# Reading a minibinder's interface with an AraC effector-binding domain

The target is an AraC effector-binding domain-containing protein from Pararobbsia: MDAQHAFELAPPRFEHGPERKIAGFGERYRHGAVEGIPGLWYRFAPLIGKVPHQAGSVTYGVCYGGDETSFDYLAGVEVSSHVGLDETFRTVTLPATEYAVFTHRGHVSGIHQTFEMIWGRWLPESGRQFAQSPMFERYGEAFDPATSSGDVEIWCPLQT

The starting design is a 66-residue minibinder: QRFSERDLNYAYLGQVLALAIRKSGYDDFSEEEMQELAEDFEYAIENFDSAEEILDYMKERIEELR

Modelled complex:
């Protein structure tokens, strides 16, 4: 048992999520070579709340476009329109489809266990497979990076 | 191939770290300093197995730039 508590993953909810347009700063990374992501968020964070047509205050970390060697990552917010976005912005569309939605609760130090439980236990036991559309983390209004705490949702698209 | 749980874990830690830097008042790091922190993060994810160790290591590196 780890030092605090037995870490258990709450069962996911299943949600047919809406189509969402995400705008922000994006780069392509080789698998396992993601050391640039902090800098990406560092540069984007001052714009949160100021993005043209920003819908809400929720932030998204989106993994998409993956192949054998690399994938795209976008640090962003939802927008209702791409009007007014200058050339530094990238966009990705999160499709309207079925997702398994997992909630990571508490301090960030446990996030590795959450991912291990999703891939190592839930997925093999579920009889499901994840789709190739974007997978994303959704950081709700209650998340506070200063305390590294709050609920983070992990949205995993499902093959149907 | 798309991406792995490792990529997602480090993307999450990266966002948490960057936002913590902003909230702590260390928000004027130069591009050179941010590159140095990216290299420190690469070292940490290669050498530590837990998110707590990685973030503790990075906290020390950030304090050294202060």
């Amino acid at each position: 048992m780890d030092a605090q508590h037995a870490f258990e993953l709450a069962p996911p909810r299943f949600e047919h999520g809406p189509e969402r347009k995400i705008a922000g700063f994006g780069e392509r990374y080789r698998h396992g070579a993601v050391e640039g992501i902090p800098g990406l968020w560092y540069r984007f964070a001052p714009l949160i709340g100021k993005v043209p047509h920003q819908a809400g205050s929720v932030t998204y970390g989106v993994c998409y476009g993956g192949d054998e060697t690399s994938f795209d990552y976008l640090a962003g917010v939802e927008v209702s329109s791409h009007v007014g976005l200058d050339e530094t912005f990238r966009t990705v569309t999160l499709p309207a489809t079925e997702y398994a939605v997992f909630t990571h609760r508490g301090h960030v130090s446990g996030i590795h266990q959450t991912f291990e439980m999703i891939w190592g236990r839930w997925l093999p036991e579920s009889g499901r497979q994840f789709a190739q559309s974007p997978m994303f983390e959704r950081y709700g209004e209650a998340f506070d990076p200063a305390t590294s705490s709050g609920d983070v949702e992990i949205w995993c698209p499902l093959q149907t | 191939q798309r991406f792995s749980e490792r990529d997602l874990n480090y993307a999450y830690l990266g966002q948490v770290l960057a936002l913590a830097i902003r909230k702590s008042g260390y928000d004027d790091f130069s591009e050179e300093e941010m590159q140095e922190l990216a290299e420190d993060f690469e070292y940490a994810i290669e050498n530590f197995d837990s998110a707590e160790e990685i973030l503790d290591y990075m906290k020390e590196r950030i304090e050294e730039l202060r």

The site is rich in aromatic and aliphatic side chains, including the target's W41, Y42, F71, V108, I111, F115 and Y139. The binder lays its first helix across it, with further contacts from its loops and other two helices. All structures and effects here are computed, with each outcome resting on how a structure prediction rates the interface.

## 1. F3Y/N9I/L19Y

The binder's loop residue F3 touches the target's C63, Y64, F71 and M135. In helix 1, N9 meets target H112 and F115, and L19 meets target P145. Where does F3Y/N9I/L19Y stand against the start in predicted binding?

Far ahead, and all three substitutions are carried forward. Y3 hydrogen-bonds to the target's C63 backbone, I9 adds target I111, and Y19 adds target A146. A new hydroxyl and more nonpolar contact plausibly help, but their shares cannot be separated.

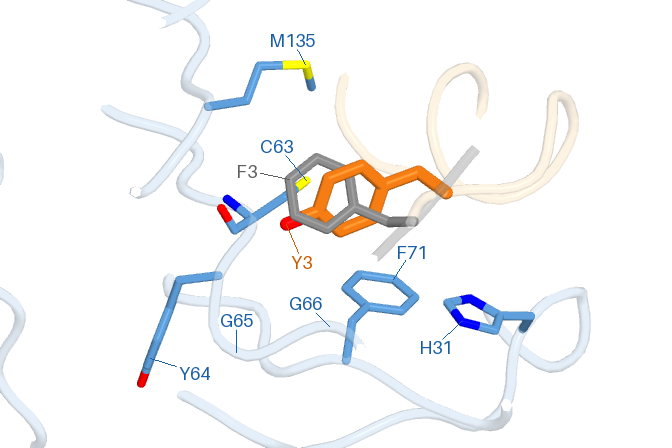
F3Y beside target C63, Y64, F71 and M135, with the old side chain gray, the new one orange and target residues blue. The close-ups each come from a single predicted structure, whose polar contacts are dashed; a bond that most other predictions lack is treated as absent in the text.

## 2. Q1F

The binder's terminal Q1 only grazes target D67 and E68. Would you expect Q1F to bind more strongly or more weakly?

Neither: the prediction is comparable, and Q1 stays. The ring reaches target H31, G66, D67 and E68, but this polar loop surface probably offers it little.

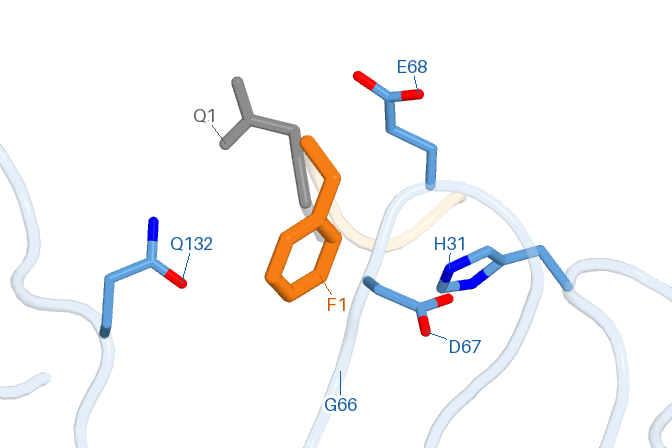
Q1F near target H31, G66, D67 and E68.

## 3. A20Y

A20, in helix 1, has no consistent contact with the target. Does A20Y gain or lose predicted affinity?

It gains a great deal and is kept. Y20 makes no lasting contact either, so its own contacts cannot explain this. The effect may be indirect: the binder's Y3 now hydrogen-bonds to the backbone of target G65 and G66 instead of C63.

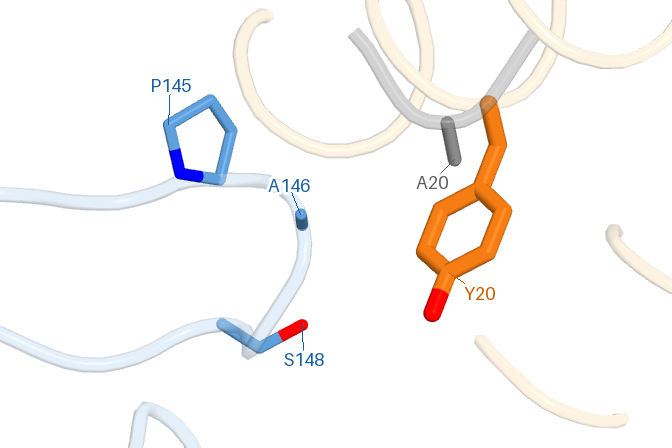
A20Y with target P145, A146 and S148.

## 4. Y12A

Y12 projects from helix 1 among target V108, I111, Y139, F143 and V152. Is Y12A likely to hurt the interaction?

Yes, badly, in the prediction, so Y12 stays. Alanine makes only a backbone hydrogen bond to target Y139, and probably leaves this hydrophobic pocket unfilled.

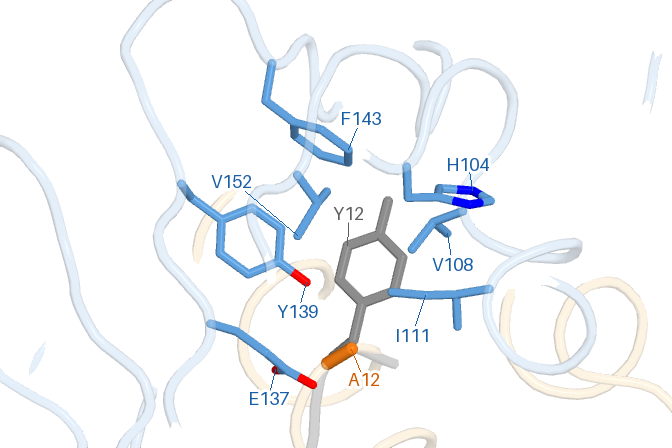
Y12A among target V108, I111, Y139, F143 and V152.

## 5. Y19R/K23Y

Late in helix 1, Y19 rests against target P145, while K23 has no regular partner. Where does Y19R/K23Y stand against the best design so far?

Ahead in predicted binding, and both substitutions are kept. R19 lies along target F143 and P145, and Y23 also meets P145. Arginine's long chain and tyrosine's ring may together cover this loop better.

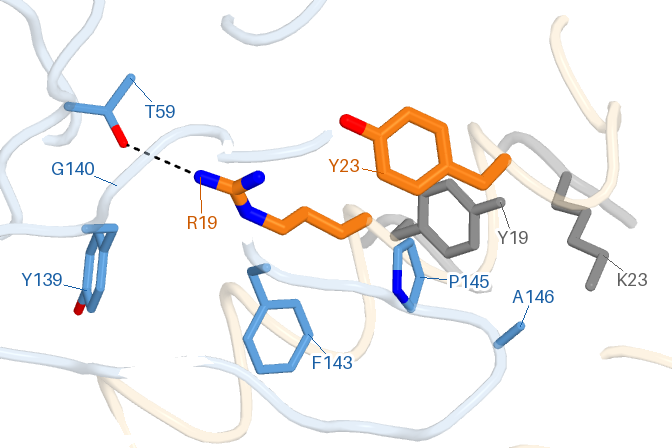
Y19R and K23Y beside target F143 and P145.

## 6. Y12A/Q15A/E52R

Y12 occupies the pocket by target V108 and I111, Q15 touches target W41 and Y139, and E52 in helix 3 meets target S109. Is Y12A/Q15A/E52R a stronger or weaker binder?

Much weaker, as modelled, and it is dropped. The binder repositions, with A12 retaining only target I111, A15 keeping its neighbours and R52 meeting target H107. Y12A was costly alone and could account for much of this.

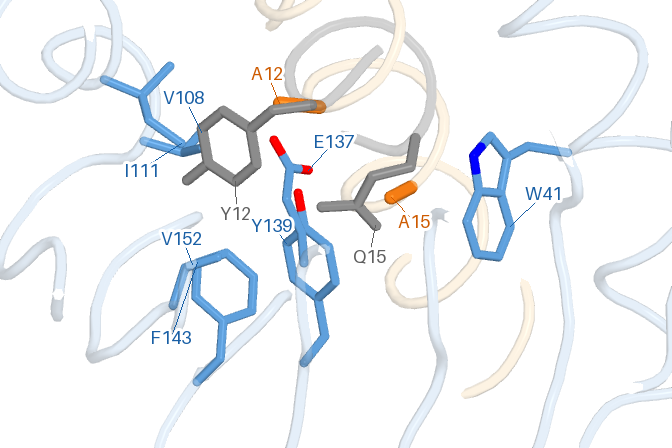
Y12A and Q15A with target W41, V108, I111 and Y139.

## 7. E52R/E63D

In helix 3, E52 touches target S109, while E63 has no persistent contact. Does E52R/E63D gain or lose affinity?

It loses predicted affinity and is set aside. R52 hydrogen-bonds to target H107, and D63 remains unengaged. The new bond may not offset losses elsewhere, including the hydrogen bond from binder Y10 to target H112.

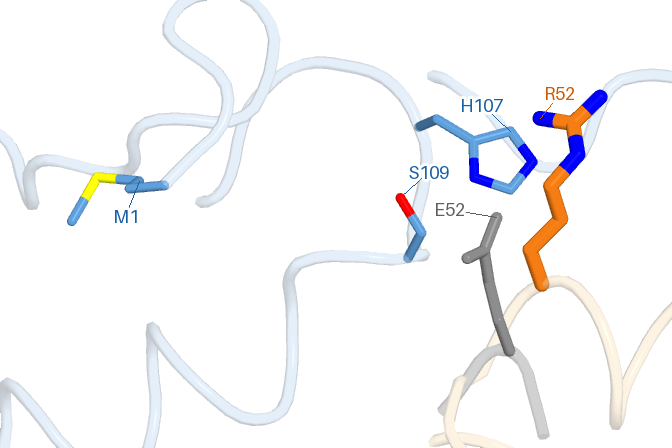
E52R near target H107 and S109.

## 8. I9A/Q15A/R22Q

Along helix 1, I9 meets target H112 and F115, and Q15 meets target W41 and Y139. R22 touches target Y42 and P46 and hydrogen-bonds to the Y42 backbone. Is I9A/Q15A/R22Q likely to hurt binding?

Yes, the predicted loss is large, and none is kept. Both alanines retain their partners, presumably with less surface, while Q22 loses the hydrogen bond and merely brushes target A45 and I48. Any of these could contribute.

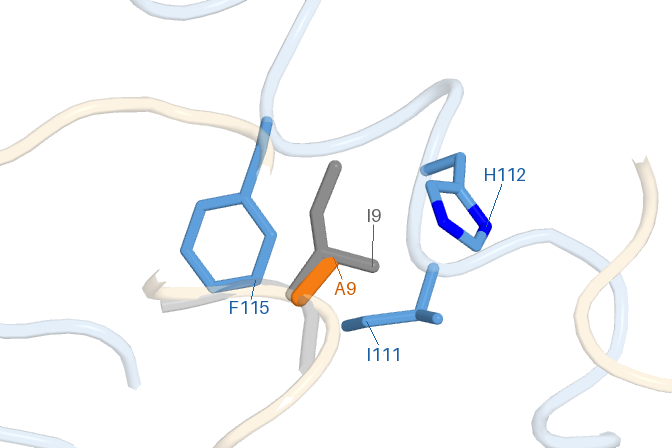
I9A beside target I111, H112 and F115.

## 9. E52R

E52, beside target S109, now changes alone. Where does E52R stand against the best design so far?

Far behind in predicted binding, so E52 stays. R52 still touches target S109, and the local contacts do not explain the drop. Charge reversal may unsettle the binder's placement, since its Y10 again loses the bond to target H112.

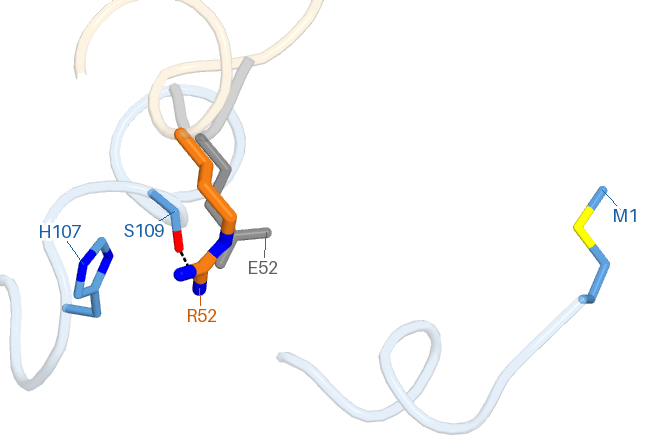
E52R with target H107 and S109.

## 10. E5V/L8Y/F41Y

In helix 1, E5 lies against target F115 and W119, and L8 against target C63, F115, M135 and E137. F41 in helix 2 meets target E35 and P38. Would you call E5V/L8Y/F41Y stronger or weaker?

Much weaker by prediction, and it is discarded. V5 trades target W119 for E116, Y8 trades target E137 for W119, and Y41 keeps its partners. The binder's 26–28 loop loses its backbone hydrogen bonds to target Y42, though no single substitution can be blamed.

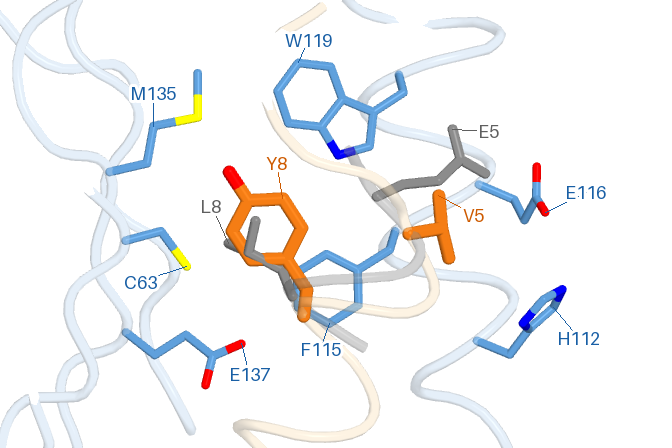
L8Y and E5V with target C63, F115, W119 and M135.

## 11. A51S

A51 in helix 3 sits against target V108. Does A51S gain or lose affinity?

It is predicted to lose affinity, so alanine stays. Serine hydrogen-bonds to the target's V108 backbone, but the bond between binder Y10 and target H112 disappears. Burying a hydroxyl costs its bonds to water, so a methyl may suit this spot better.

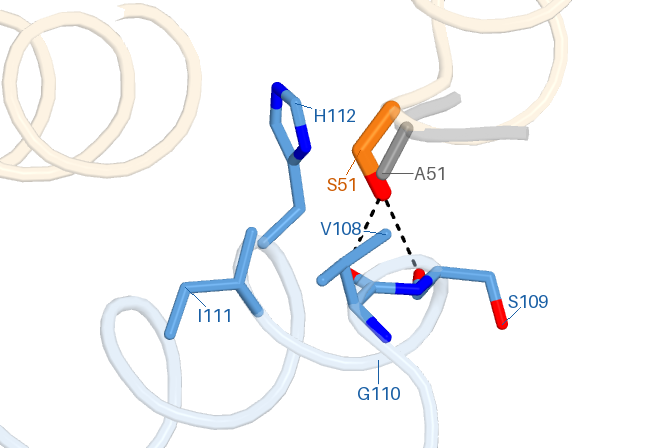
A51S beside target V108, S109 and H112.

## 12. D7E

D7 in helix 1 hydrogen-bonds to target H31 and the G32 backbone, and touches target F71. Is D7E likely to hurt the interaction?

Yes, severely in the prediction, and D7 stays. Glutamate keeps those contacts and adds target V34, but the binder moves and its R2 leaves target G66 and Q132. The longer side chain probably preserves its bonds by displacing the helix.

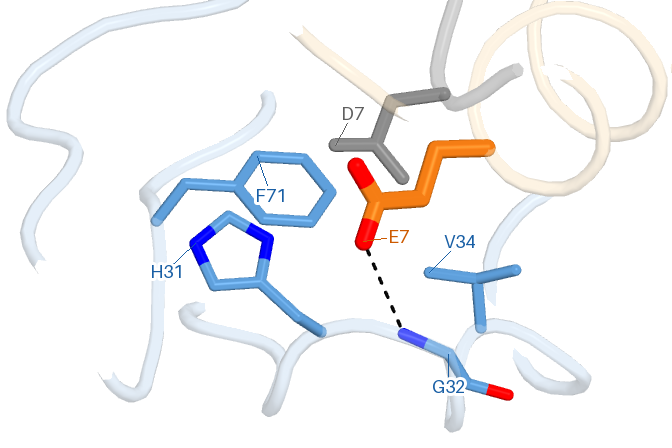
D7E among target H31, G32, V34 and F71.

## 13. Y20N/F29Y

Y20 just skims target P145. The binder's loop residue F29 leans on target Y42 and hydrogen-bonds to it through its backbone. Where does Y20N/F29Y stand in predicted binding?

Far behind the best design so far, and it is dropped. The variant cannot be placed reliably, so its contacts are unknown. Losing Y20 may undo the earlier gain, but F29Y could also matter.

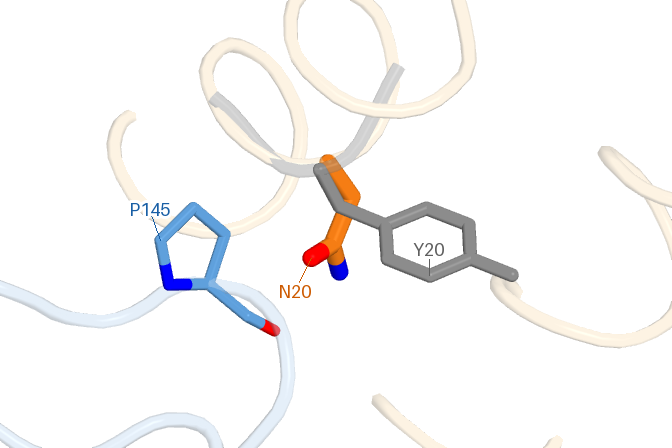
Y20N near target P145, with the variant laid onto the earlier design's pose.

## 14. L8A/I9L/A11R

In helix 1, L8 contacts target C63, F115, M135 and E137, I9 contacts target H112 and F115, and A11 faces target Y73. Is L8A/I9L/A11R stronger or weaker?

Much weaker, as computed, and none is kept. R11 forms a salt bridge with target E137, but A8 retains only target F115, L9 disengages and the binder sits differently. The charge pair apparently cannot make up for lost hydrophobic contact.

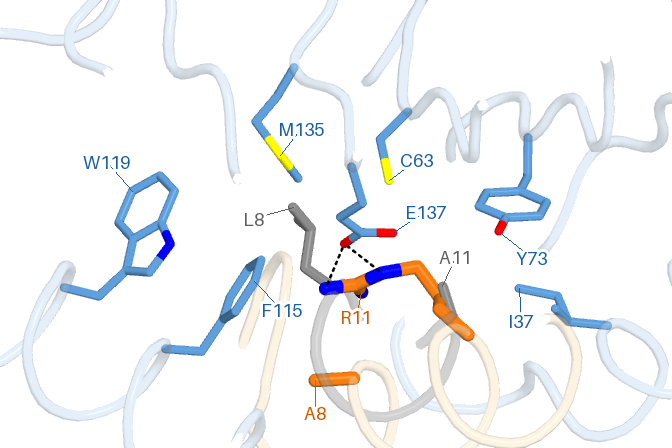
A11R and L8A with target C63, Y73, F115 and E137.

## 15. Y10F

Y10 in helix 1 hydrogen-bonds to target H112. Does Y10F gain or lose affinity?

Predicted affinity falls sharply, so tyrosine stays. The ring now lies against target V34 and E35. Only the hydroxyl is removed, which suggests that its bond helps hold the helix in place.

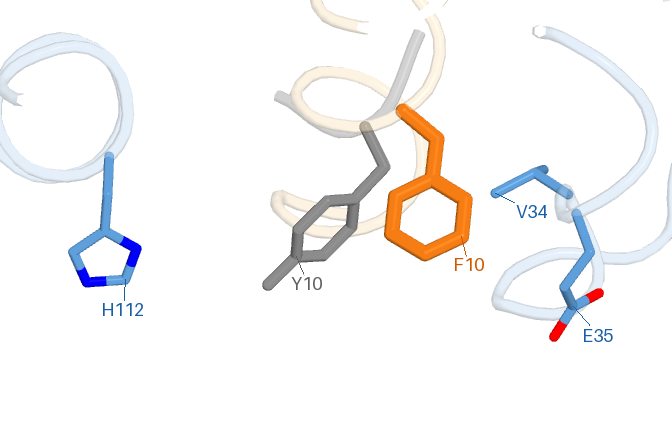
Y10F with target V34, E35 and H112.

## 16. G14V

G14 in helix 1 makes only glancing contact with target I37 and P38. Is G14V likely to hurt binding?

Yes, the predicted harm is large, and glycine stays. Valine contacts target I37, P38 and W41, while binder L8 loses target M135 and E137. The branched side chain probably wedges apart surfaces that need to lie close.

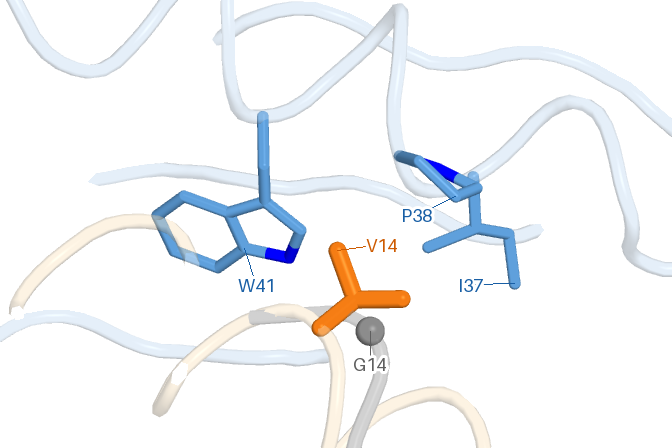
G14V against target I37, P38 and W41.

## 17. D7T/A18M/Y26E

D7 hydrogen-bonds to target H31 and G32, A18 touches target W41 and Y42, and the binder's Y26 backbone bonds to that same Y42. Where does D7T/A18M/Y26E stand against the best design so far?

Behind in predicted binding, and it is set aside. The binder shifts: T7 touches target F71 and Y73 without the hydrogen bonds, M18 meets target W41, A45 and I48, and E26 disengages. The lost polar contacts may contribute.

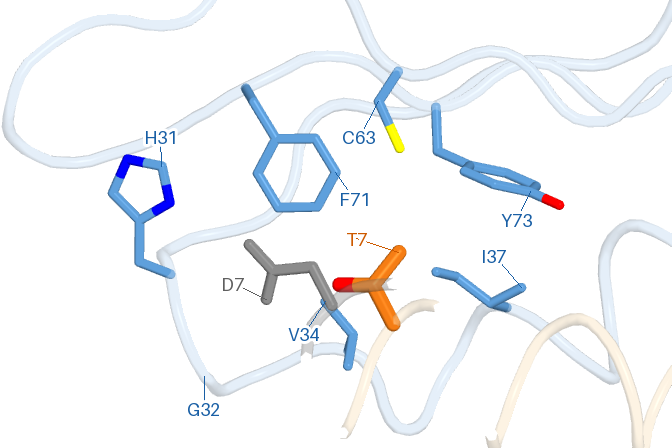
D7T with target H31, G32, F71 and Y73.

## 18. F29Y/K59L

F29 rests on target Y42, and K59 in helix 3 hydrogen-bonds to target S148. Is F29Y/K59L a stronger or weaker binder?

It is predicted to be much weaker and is dropped. Y29 keeps its contacts, but L59 has none, and binder Y26 and D28 lose their bonds to target Y42. Leucine cannot replace lysine's hydrogen bond, although F29Y, never tested alone, may share the cost.

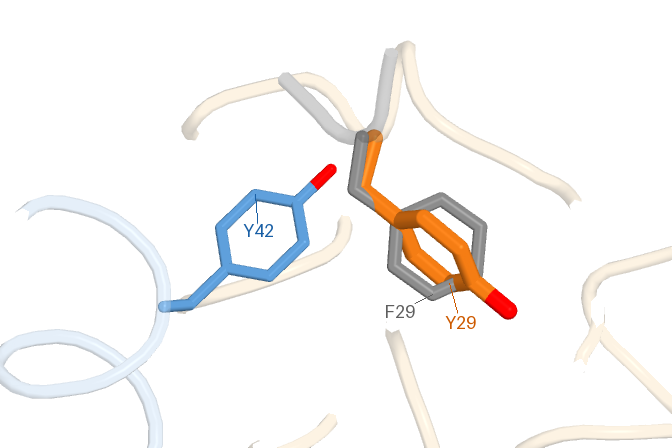
F29Y beside target Y42.

## What this target wants

The best design overall is variant 5, which carries F3Y/N9I/L19R/A20Y/K23Y: QRYSERDLIYAYLGQVLARYIRYSGYDDFSEEEMQELAEDFEYAIENFDSAEEILDYMKERIEELR

Its modelled interface is confident, and its predicted binding is far better than the start's.

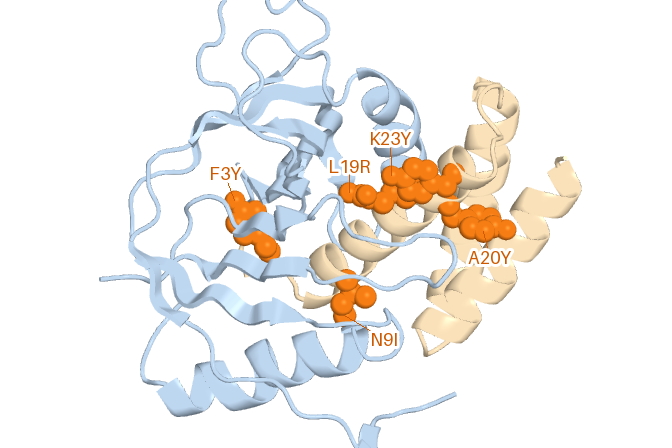
The whole final complex, with the target pale blue, the binder pale orange and side chains that differ from the start as orange spheres.

The predictions favor a closely fitted first helix. Single substitutions support an aromatic ring at binder position 12 for the target's V108/I111/Y139 pocket, a tyrosine hydroxyl at 10 for target H112, a short aspartate at 7 for target H31 and G32, and glycine at 14. They also favor Y20, for unclear reasons, and A51 and E52 in helix 3.

Grouped substitutions lend less certain support to binder Y3 at the target's 63–66 segment, aliphatic L8 and I9 by target F115, and R19 and Y23 over target P145. The favored design also surrounds target Y42 with binder R22 and the backbone of residues 26–29.

The predictions argue against emptying the pocket at binder position 12, removing the hydroxyl at 10, enlarging 7 or 14, or placing arginine at 52. A new hydrogen bond or salt bridge often accompanies weaker predicted binding here, so judge each by what the rest of the interface gives up.